# Fitting a nanobody to a Flavobacteriaceae 3'-5' exoribonuclease

A surface that mixes hydrophobic side chains, charges and exposed backbone poses a chemical dilemma: a binder must cover the nonpolar patches without depriving neighbouring polar groups of partners. A site on a 3'-5' exoribonuclease from Flavobacteriaceae posed this problem for a 125-residue nanobody.

Target sequence: MNISFDLETLGNTHNAPIVQIGACKFENNGNITSTFSRTVIIEDLDNYNLTPDYSTINWWLKQDSEAIEQVFGEYSIKYSLKHALEDFKKWVGNDEFNIWSHASFDPPVLKNNLKAVGIEPFIHYRLFKDLRTLKELAGNPEVKREGKHHVAIDDAIYQAELISKCFKILNYSDRVSSAF

Starting nanobody: QVQLVESGGGSVQAGGSLRLSCAASGYTSDIHVMGWFRQAPGKEREGVAALSSIIKKTYYADSVKGRFTVSLDNAKNTVYLQMNSLKPEDTALYYCAADLIQYEDPLVEENYDYWGQGTQVTVSA

Modelled complex:
Amino acid sequence: MNISFDLETLGNTHNAPIVQIGACKFENNGNITSTFSRTVIIEDLDNYNLTPDYSTINWWLKQDSEAIEQVFGEYSIKYSLKHALEDFKKWVGNDEFNIWSHASFDPPVLKNNLKAVGIEPFIHYRLFKDLRTLKELAGNPEVKREGKHHVAIDDAIYQAELISKCFKILNYSDRVSSAF
Amino acid sequence: QVQLVESGGGSVQAGGSLRLSCAASGYTSDIHVMGWFRQAPGKEREGVAALSSIIKKTYYADSVKGRFTVSLDNAKNTVYLQMNSLKPEDTALYYCAADLIQYEDPLVEENYDYWGQGTQVTVSA
């Protein structure tokens, strides 16, 4: 079982506040079995010791209007940061999984946001896998982008498709043969 | 915040067909899954069919496979349940449901936060 997750944030450090969580569960063959999305009430972020930055905010102002609308617009249902992270924990569950992301950024940001709202980290650090490393090992394959850039659930689904293609190229499951 | 309105219920003889509609309004871009549930008199509500708008998969209870088809009109944010070869056992109040999270089994009513008021389907022998 695999999880792909993506965070949209108001900062470029590991203490950045999360504004959107997107994730999906998928099998090695690319079959997606579950999906998760939560958008955060931005005013709630003032309650926590998290650090937005102006360069990231300026970057958002330059993005596609549909992405801005889905992440920041009034037509998306929004949750407190704590409630969104509690729902993510419940959705992740207790099953065995590997969890894929941009591992130099998303896992540390998740950990700091969990700490800020008082939730104990619930994913063992060995379960975090880096999609950039996997992509490079598989020869940088391309996957058709069908969702919106910088909308967390769409990015998480794109990542799952990319990871599944990398697994196929690398013959991932077949190389763990017990023939020896 | 998400509002669901069912229509298309009614009375039909066994072997007949009906098409139910569920129009979603409000924060519809956040919906991951829409489902149909039903409750017959004296019975618990059960999942009938569901459609994921995000991963574009359909799900059916065993009792309706091959007879019912769920579909989505994205432009109208409307999900349909085409019910063919109807049986008296299909008589129930049919509910539309929606959720912003899709769990692995979309036929479980506890996984849905948004519900319509229901539309009656009556199948006479």
């Amino acid at each position: 079982m695999n999880i792909s997750f993506d965070l949209e944030t108001l900062g470029n450090t590991h203490n950045a506040p999360i504004v959107q969580i997107g994730a999906c569960k998928f099998e090695n063959n690319g079959n997606i079995t579950s999906t998760f999305s939560r958008t955060v009430i931005i005013e709630d972020l003032d309650n926590y010791n998290l650090t937005p930055d102006y360069s990231t905010i300026n970057w958002w102002l330059k993005q596609d209007s549909e992405a801005i609308e889905q992440v920041f617009g009034e037509y998306s249902i929004k949750y407190s940061l704590k409630h969104a992270l509690e729902d993510f924990k419940k959705w992740v569950g207790n099953d065995e999984f590997n969890i894929w992301s941009h591992a130099s950024f998303d896992p540390p940001v998740l950990k700091n946001n969990l700490k800020a709202v008082g939730i104990e980290p619930f994913i063992h650090y060995r379960l975090f896998k880096d999609l950039r490393t996997l992509k490079e090992l598989a020869g940088n394959p391309e996957v058709k982008r069908e969702g919106k850039h910088h909308v967390a659930i769409d990015d998480a689904i794109y990542q799952a498709e990319l990871i599944s293609k990398c697994f196929k190229i690398l013959n991932y499951s077949d190389r763990v043969s017990s023939a020896f | 915040q998400v509002q669901l309105v069912e229509s298309g219920g009614g009375s039909v003889q066994a072997g007949g067909s009906l098409r139910l509609s569920c129009a979603a309004s409000g924060y519809t871009s956040d919906i991951h899954v829409m489902g149909w549930f039903r409750q017959a008199p004296g019975k618990e509500r059960e999942g009938v069919a569901a459609l994921s708008s995000i991963i574009k998969k359909t799900y059916y209870a065993d009792s309706v496979k091959g007879r019912f088809t769920v579909s989505l009109d994205n432009a109208k944010n409307t999900v349909y349940l085409q019910m063919n070869s109807l049986k008296p056992e299909d008589t129930a109040l049919y509910y539309c449901a929606a959720d912003l999270i899709q769990y692995e089994d979309p036929l479980v009513e506890e996984n849905y936060d948004y519900w319509g008021q229901g539309t009656q389907v009556t199948v006479s022998a």

Structures and effects alike came from a computer model's judgement of the interface, not from measurement. Residues are numbered sequentially along each chain, not by an antibody scheme.

At the start, the nanobody's first binding loop, CDR1, lay against target Y75–I77 and reached the strand around target T35. CDR2 met target N31, I32, T35 and I157, while CDR3 followed the strand and touched target I77 and W91. Each mutant was compared with the best design so far, called the parent sequence.

## 1. I54L, K57S and Y103I

The I54L, K57S, Y103I mutant underperformed the parent sequence in silico by a wide margin. In the parent, binder I54 rested against target I157, K57 hydrogen-bonded to target N31, and Y103 lay against target W91. The mutant could not be placed reliably. Losing an aromatic ring or a long hydrogen-bond donor might have mattered, but no mutation was isolated.

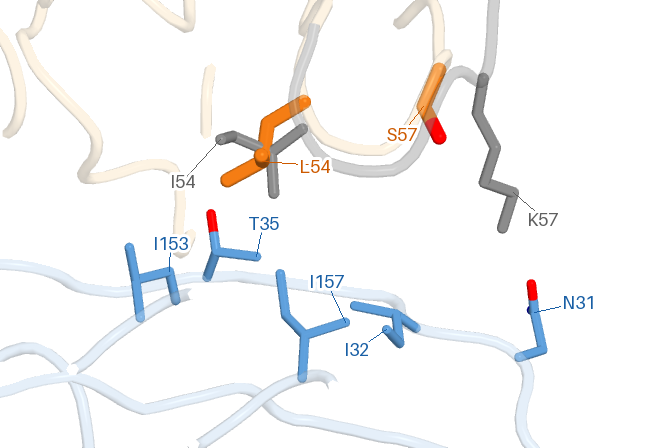
I54L and K57S near target N31, I32 and I157, with old side chains in gray, new ones in orange and target residues in blue. The close-ups each come from a single predicted structure, whose polar contacts are dashed; a bond that most other predictions lack is treated as absent in the text.

## 2. I101K

On its own, I101K greatly underperformed in silico. This CDR3 isoleucine had nestled against target F36 and R38, and with lysine no dependable complex emerged. A positive charge probably suited neither the phenyl ring nor the positively charged arginine.

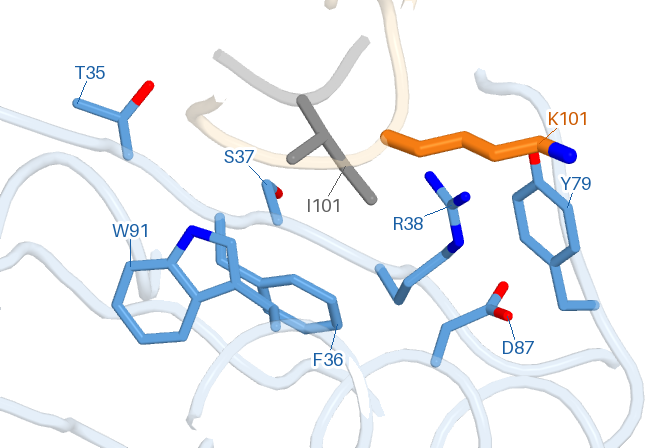
I101K laid onto the earlier pose, near target F36, R38, D87 and W91.

## 3. H32N, I55L and Q102D

Combining H32N, I55L and Q102D gave a mutant that underperformed severely in silico. Binder H32 had hydrogen-bonded to target T35 and touched T35–S37 and I153. Binder I55 had covered target I32 and T35, and the backbone of Q102 had bonded to target S34 and T35. All three mutations thus bore on the same strand, and the mutant's uncertain placement left their separate effects unknown.

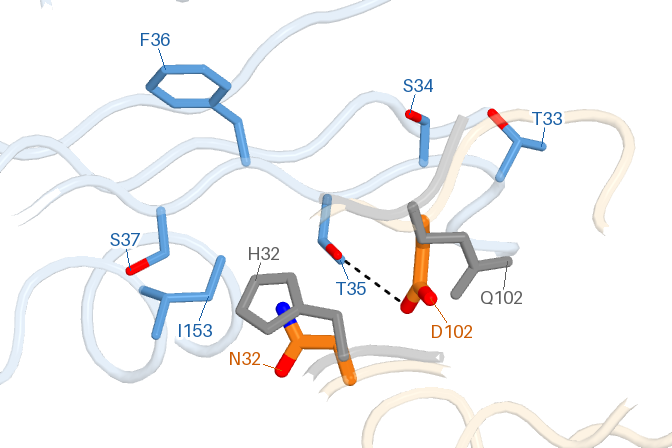
Q102D and H32N beside target T33–S37 and I153.

## 4. Y27F, L100Q and V108P

With Y27F, L100Q and V108P, the nanobody outperformed the parent sequence in silico by a wide margin. In CDR3, L100 had touched only target I77. Glutamine kept that contact, paired backbone to backbone with target S37, and hydrogen-bonded to target R38. Nearby, binder D99 gained a salt bridge to R38, and I101 reached target D87.

In CDR1, F27 retained target I77 but gave up Y75 and S76, while position 108 made no lasting contact as either residue. Binder V2 gained contact with target I77, and K57 lost its bond to target N31. Closer pairing with the strand plausibly helped, although no single mutation could be credited. All three were carried forward.

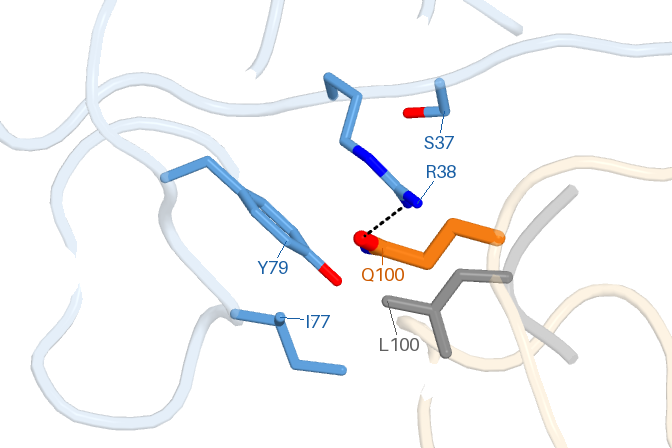
L100Q with target S37, R38, I77 and Y79.

## 5. D30M

The D30M mutant outperformed its parent in silico and became the new parent sequence. The CDR1 aspartate had touched target S76 and I77 and hydrogen-bonded to the I77 backbone, whereas methionine had no persistent partner. Contacts therefore did not explain the gain. Possibly the hydrogen bond had not repaid the cost of drawing a carboxylate out of water.

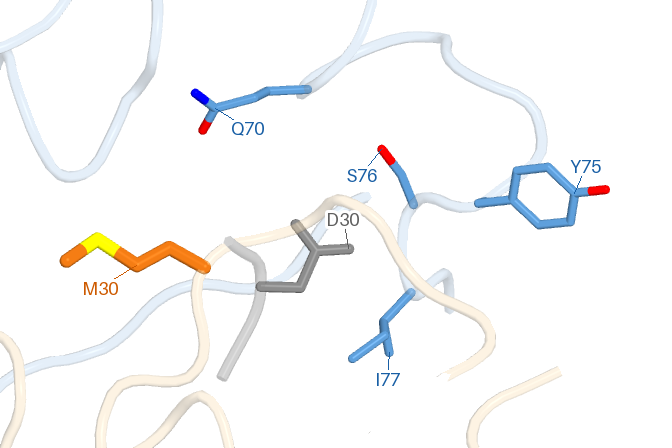
D30M near target Q70 and Y75–I77.

## 6. S29Y, H32Y and Q100L

Together, S29Y, H32Y and Q100L underperformed heavily in silico. Binder residue 29 traded a hydrogen bond to target S76 for contact with Q70. Binder Y32 still touched target S37 and I153 but lost F36 and the bond to T35. Leucine at 100 kept only target I77, giving up the backbone pairing with S37. Binder T28 and I55 also lost contact with target E69 and T35, respectively. The likely cost was the loss of hydrogen bonds at several points.

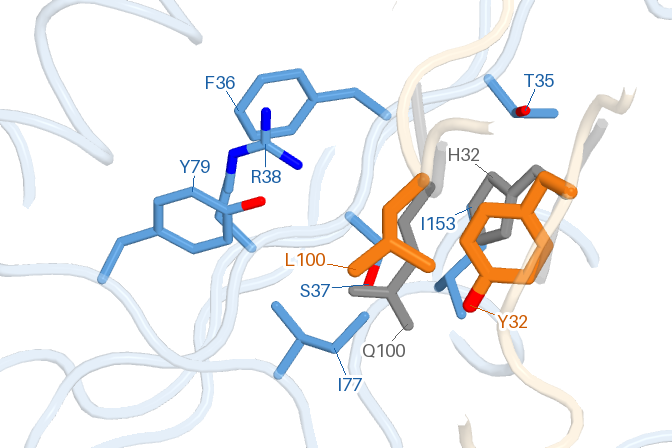
Q100L and H32Y along target T35–R38, with I77 and I153.

## 7. T28I, S29R and Y103W

The mutant carrying T28I, S29R and Y103W roughly matched the parent sequence in silico and was not retained. Binder residue 28 lost its contacts with target E69 and Y75, and H32 lost its bond to target T35. In exchange, R29 formed a salt bridge with target D154 instead of bonding to S76, and W103 touched target K90 as well as W91. Gains and losses may have cancelled, but a larger aromatic at 103 appeared tolerable in this combination.

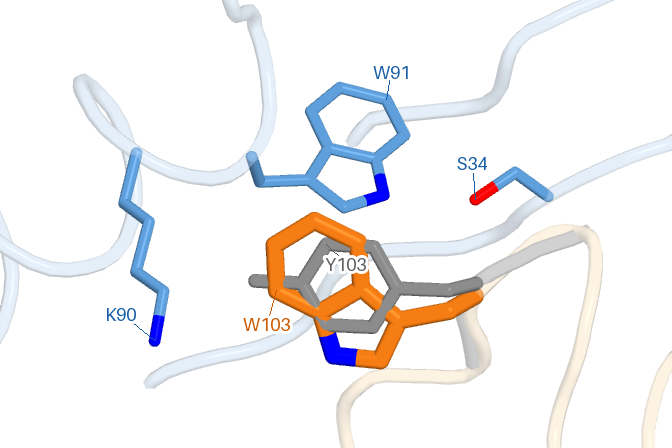
Y103W beside target S34, K90 and W91.

## 8. I55V, D99K and I101V

A large underperformance in silico followed I55V, D99K and I101V. In the parent, binder I55 covered target I32, T33 and T35, D99 paired with target R38, and I101 sat among target F36, R38, D87 and W91. The mutant yielded no trustworthy arrangement. Reversing the charge opposite R38 was a plausible cause, as was shortening either isoleucine.

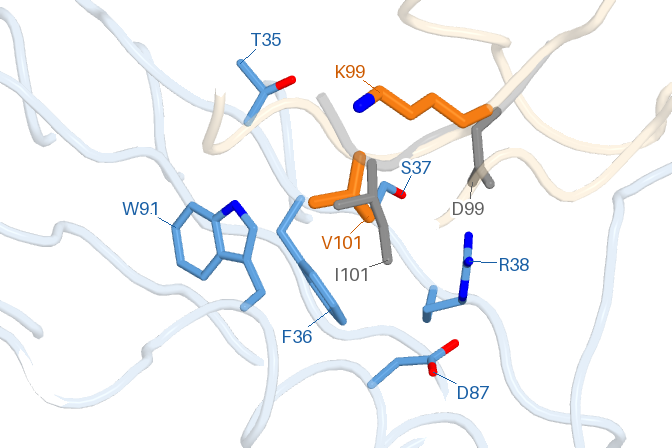
I101V and D99K laid onto the earlier pose, near target F36, R38, D87 and W91.

## 9. Q102R

Q102R alone was enough to make the nanobody underperform drastically in silico. This CDR3 glutamine had bonded to target S34 and T35 through its backbone, which arginine also possesses, so the contacts did not explain why the mutant lacked a reliable position. A larger, charged side chain may have been incompatible with close approach to the strand.

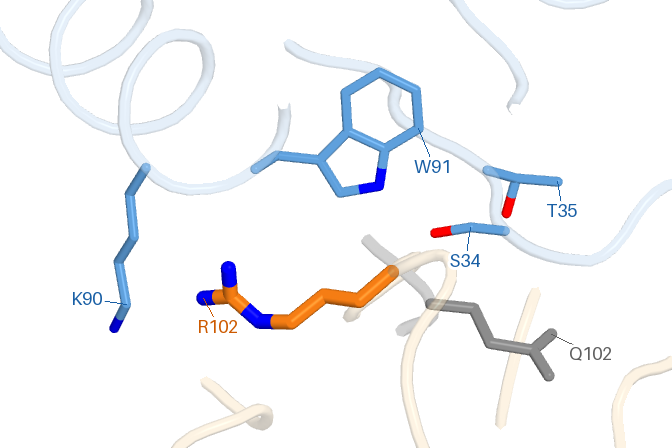
Q102R laid onto the earlier pose, near target S34, T35, K90 and W91.

## 10. Y103K

The single mutant Y103K also underperformed greatly in silico. Tyrosine had lain against target W91, whereas lysine left it and only grazed target T33 and S34. A flexible, charged chain was apparently a poor substitute for a flat ring, a reading consistent with the tolerance of tryptophan in mutant 7.

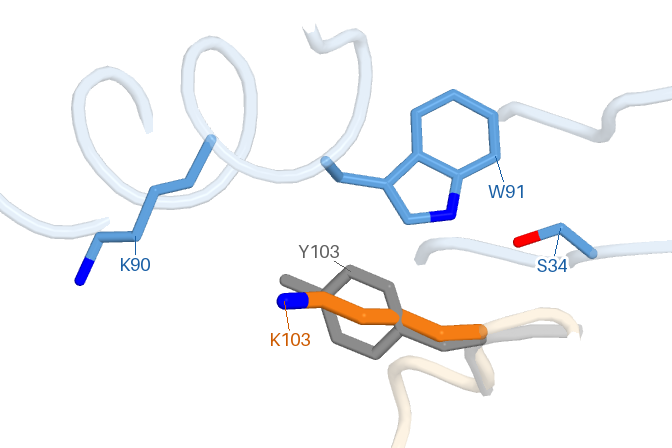
Y103K near target S34, K90 and W91.

## 11. I31L

With I31L, the nanobody outperformed the parent sequence in silico, and the mutation was carried forward. Both isomers made only glancing contact with target I77. The differences lay elsewhere in CDR1, where T28 gained a hydrogen bond to target E69 and S29 settled against target I77. Moving the side-chain branch away from the backbone may have let the loop sit better.

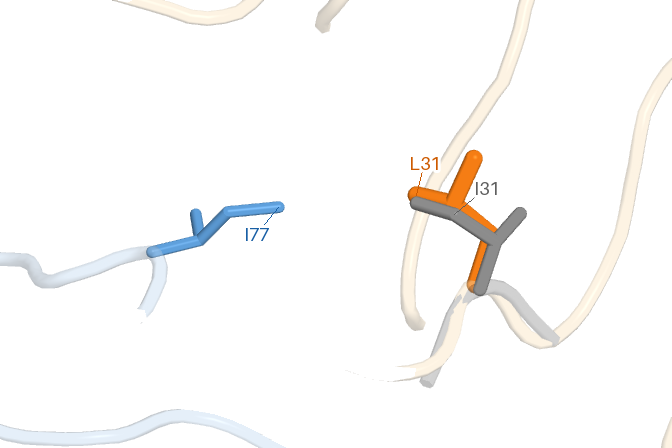
I31L beside target I77.

## 12. T28L

T28L underperformed the new parent sequence in silico. The CDR1 threonine had hydrogen-bonded to target E69 and to the backbones of Y75 and S76. Leucine, which lacks a hydroxyl, kept none of these bonds, and neighbouring S29 lost its hold on target I77. A small polar residue seemed to anchor this loop. Isoleucine had also lost contact in mutant 7, where other mutations may have compensated.

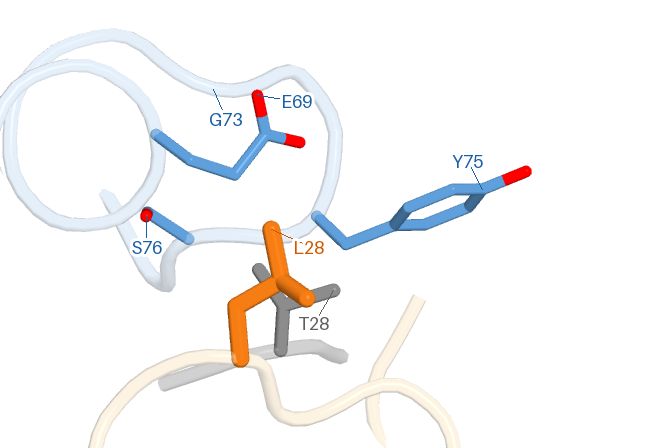
T28L with target E69, Y75 and S76.

## 13. L31R

The L31R mutant underperformed in silico. Where leucine had merely brushed target I77, arginine formed salt bridges with target E66 and D154 and touched Q70 and V151. Binder K57 also gained bonds to target N31 and I32. However, binder T28 lost its bonds to target E69 and Y75, and S29 its bond to target I77. The new charge pairs apparently drew CDR1 away from more valuable partners.

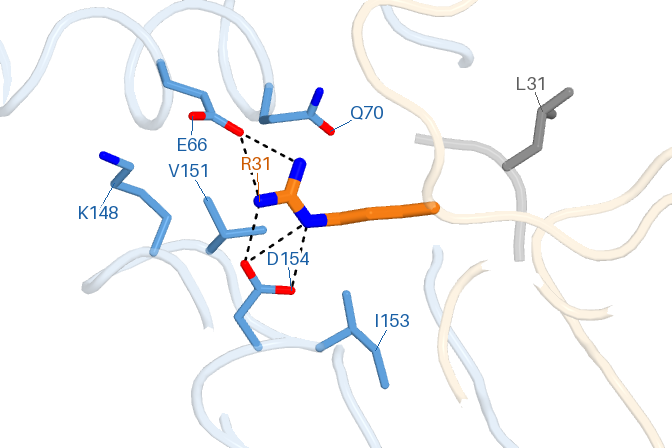
L31R near target E66, Q70, V151 and D154, with the old binder laid onto the new pose.

## 14. S29V, H32W and Y103S

Introducing S29V, H32W and Y103S caused marked underperformance in silico, by a wide margin. Binder S29 had bonded to the backbone of target I77, H32 to target T35, and Y103 had covered target W91. No credible complex was obtained. Removing a hydroxyl, enlarging a ring beside the strand and deleting an aromatic could each have contributed.

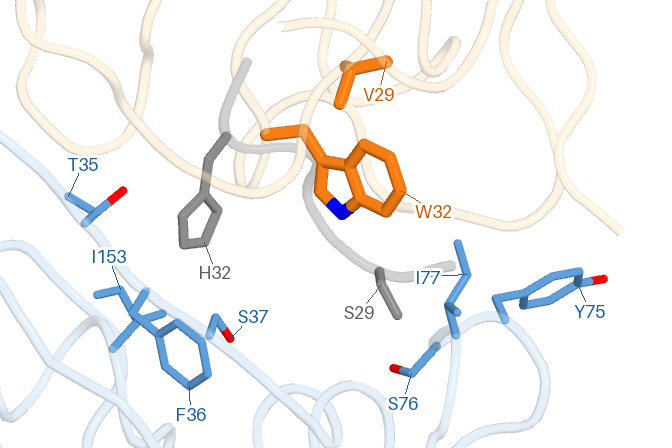
H32W and S29V near target T35–S37, Y75–I77 and I153.

## 15. T28M

In silico, T28M underperformed the parent sequence. Like leucine, methionine lost the threonine's bonds to target E69, Y75 and S76, and binder S29 again let go of target I77. New contacts from binder M30 to target Q70 and S76, and from H32 to target T35, did not make up the difference. A more flexible nonpolar chain thus seemed no replacement for the hydroxyl.

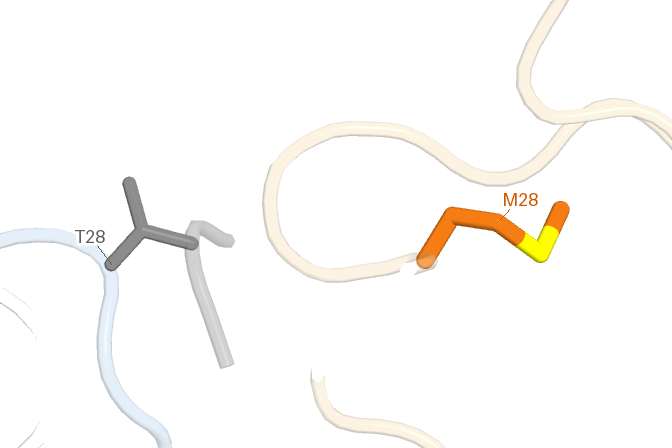
T28M with the old binder laid onto the new pose, where no target residue is close enough to be drawn.

## 16. S29K, Y103R and E104L

The S29K, Y103R, E104L mutant underperformed steeply in silico. Binder S29 had held target I77 and Y103 had met target W91, while E104 only skimmed target T33 and S34. The mutant's placement was unresolved. Arginine at 103 echoed the lysine of mutant 10, but the other mutations could also have contributed.

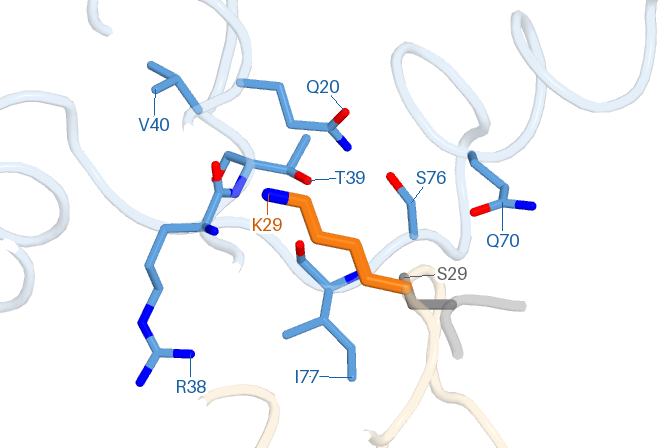
S29K laid onto the earlier pose, near target R38, Q70, S76 and I77.

## What the predictions favored

The best design was mutant 11, carrying Y27F, D30M, I31L, L100Q and V108P. It far outperformed the starting nanobody in silico, and its interface was predicted with confidence.

Final nanobody: QVQLVESGGGSVQAGGSLRLSCAASGFTSMLHVMGWFRQAPGKEREGVAALSSIIKKTYYADSVKGRFTVSLDNAKNTVYLQMNSLKPEDTALYYCAADQIQYEDPLPEENYDYWGQGTQVTVSA

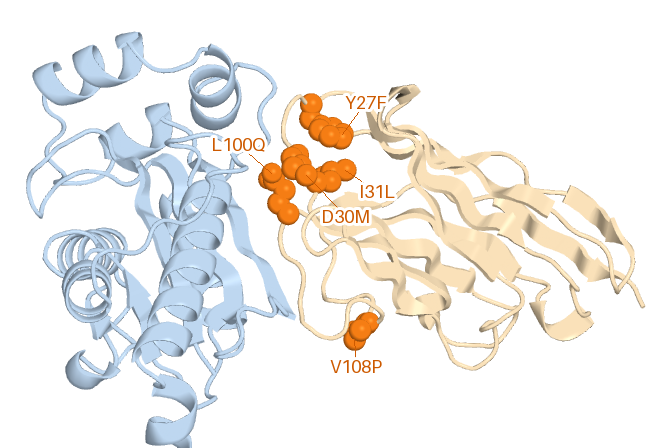
The final complex, with the target in pale blue, the binder in pale orange and side chains that differ from the start as orange spheres.

The predictions favored a CDR3 that paired with the target strand, through the backbones of Q100 and Q102 to target S37 and T35. Between them, position 101 suited hydrophobic isoleucine against target F36 and W91, and position 103 suited an aromatic ring against W91. Binder D99 and D113 supplied negative charge to target R38, while H32 and I55 met the strand at target T35, although none of these four was tested alone.

At the target loop, the favored arrangement surrounded I77 with binder V2, F27, S29, Q100 and Y114, and used small hydroxyl-bearing residues at 28 and 29 for hydrogen bonds. Methionine was preferred to aspartate at 30, and leucine to isoleucine at 31, despite little direct contact.

The predictions argued against positive charge at binder positions 101–103, against long nonpolar side chains at 28, and against salt bridges gained at the expense of CDR1's hydrogen bonds.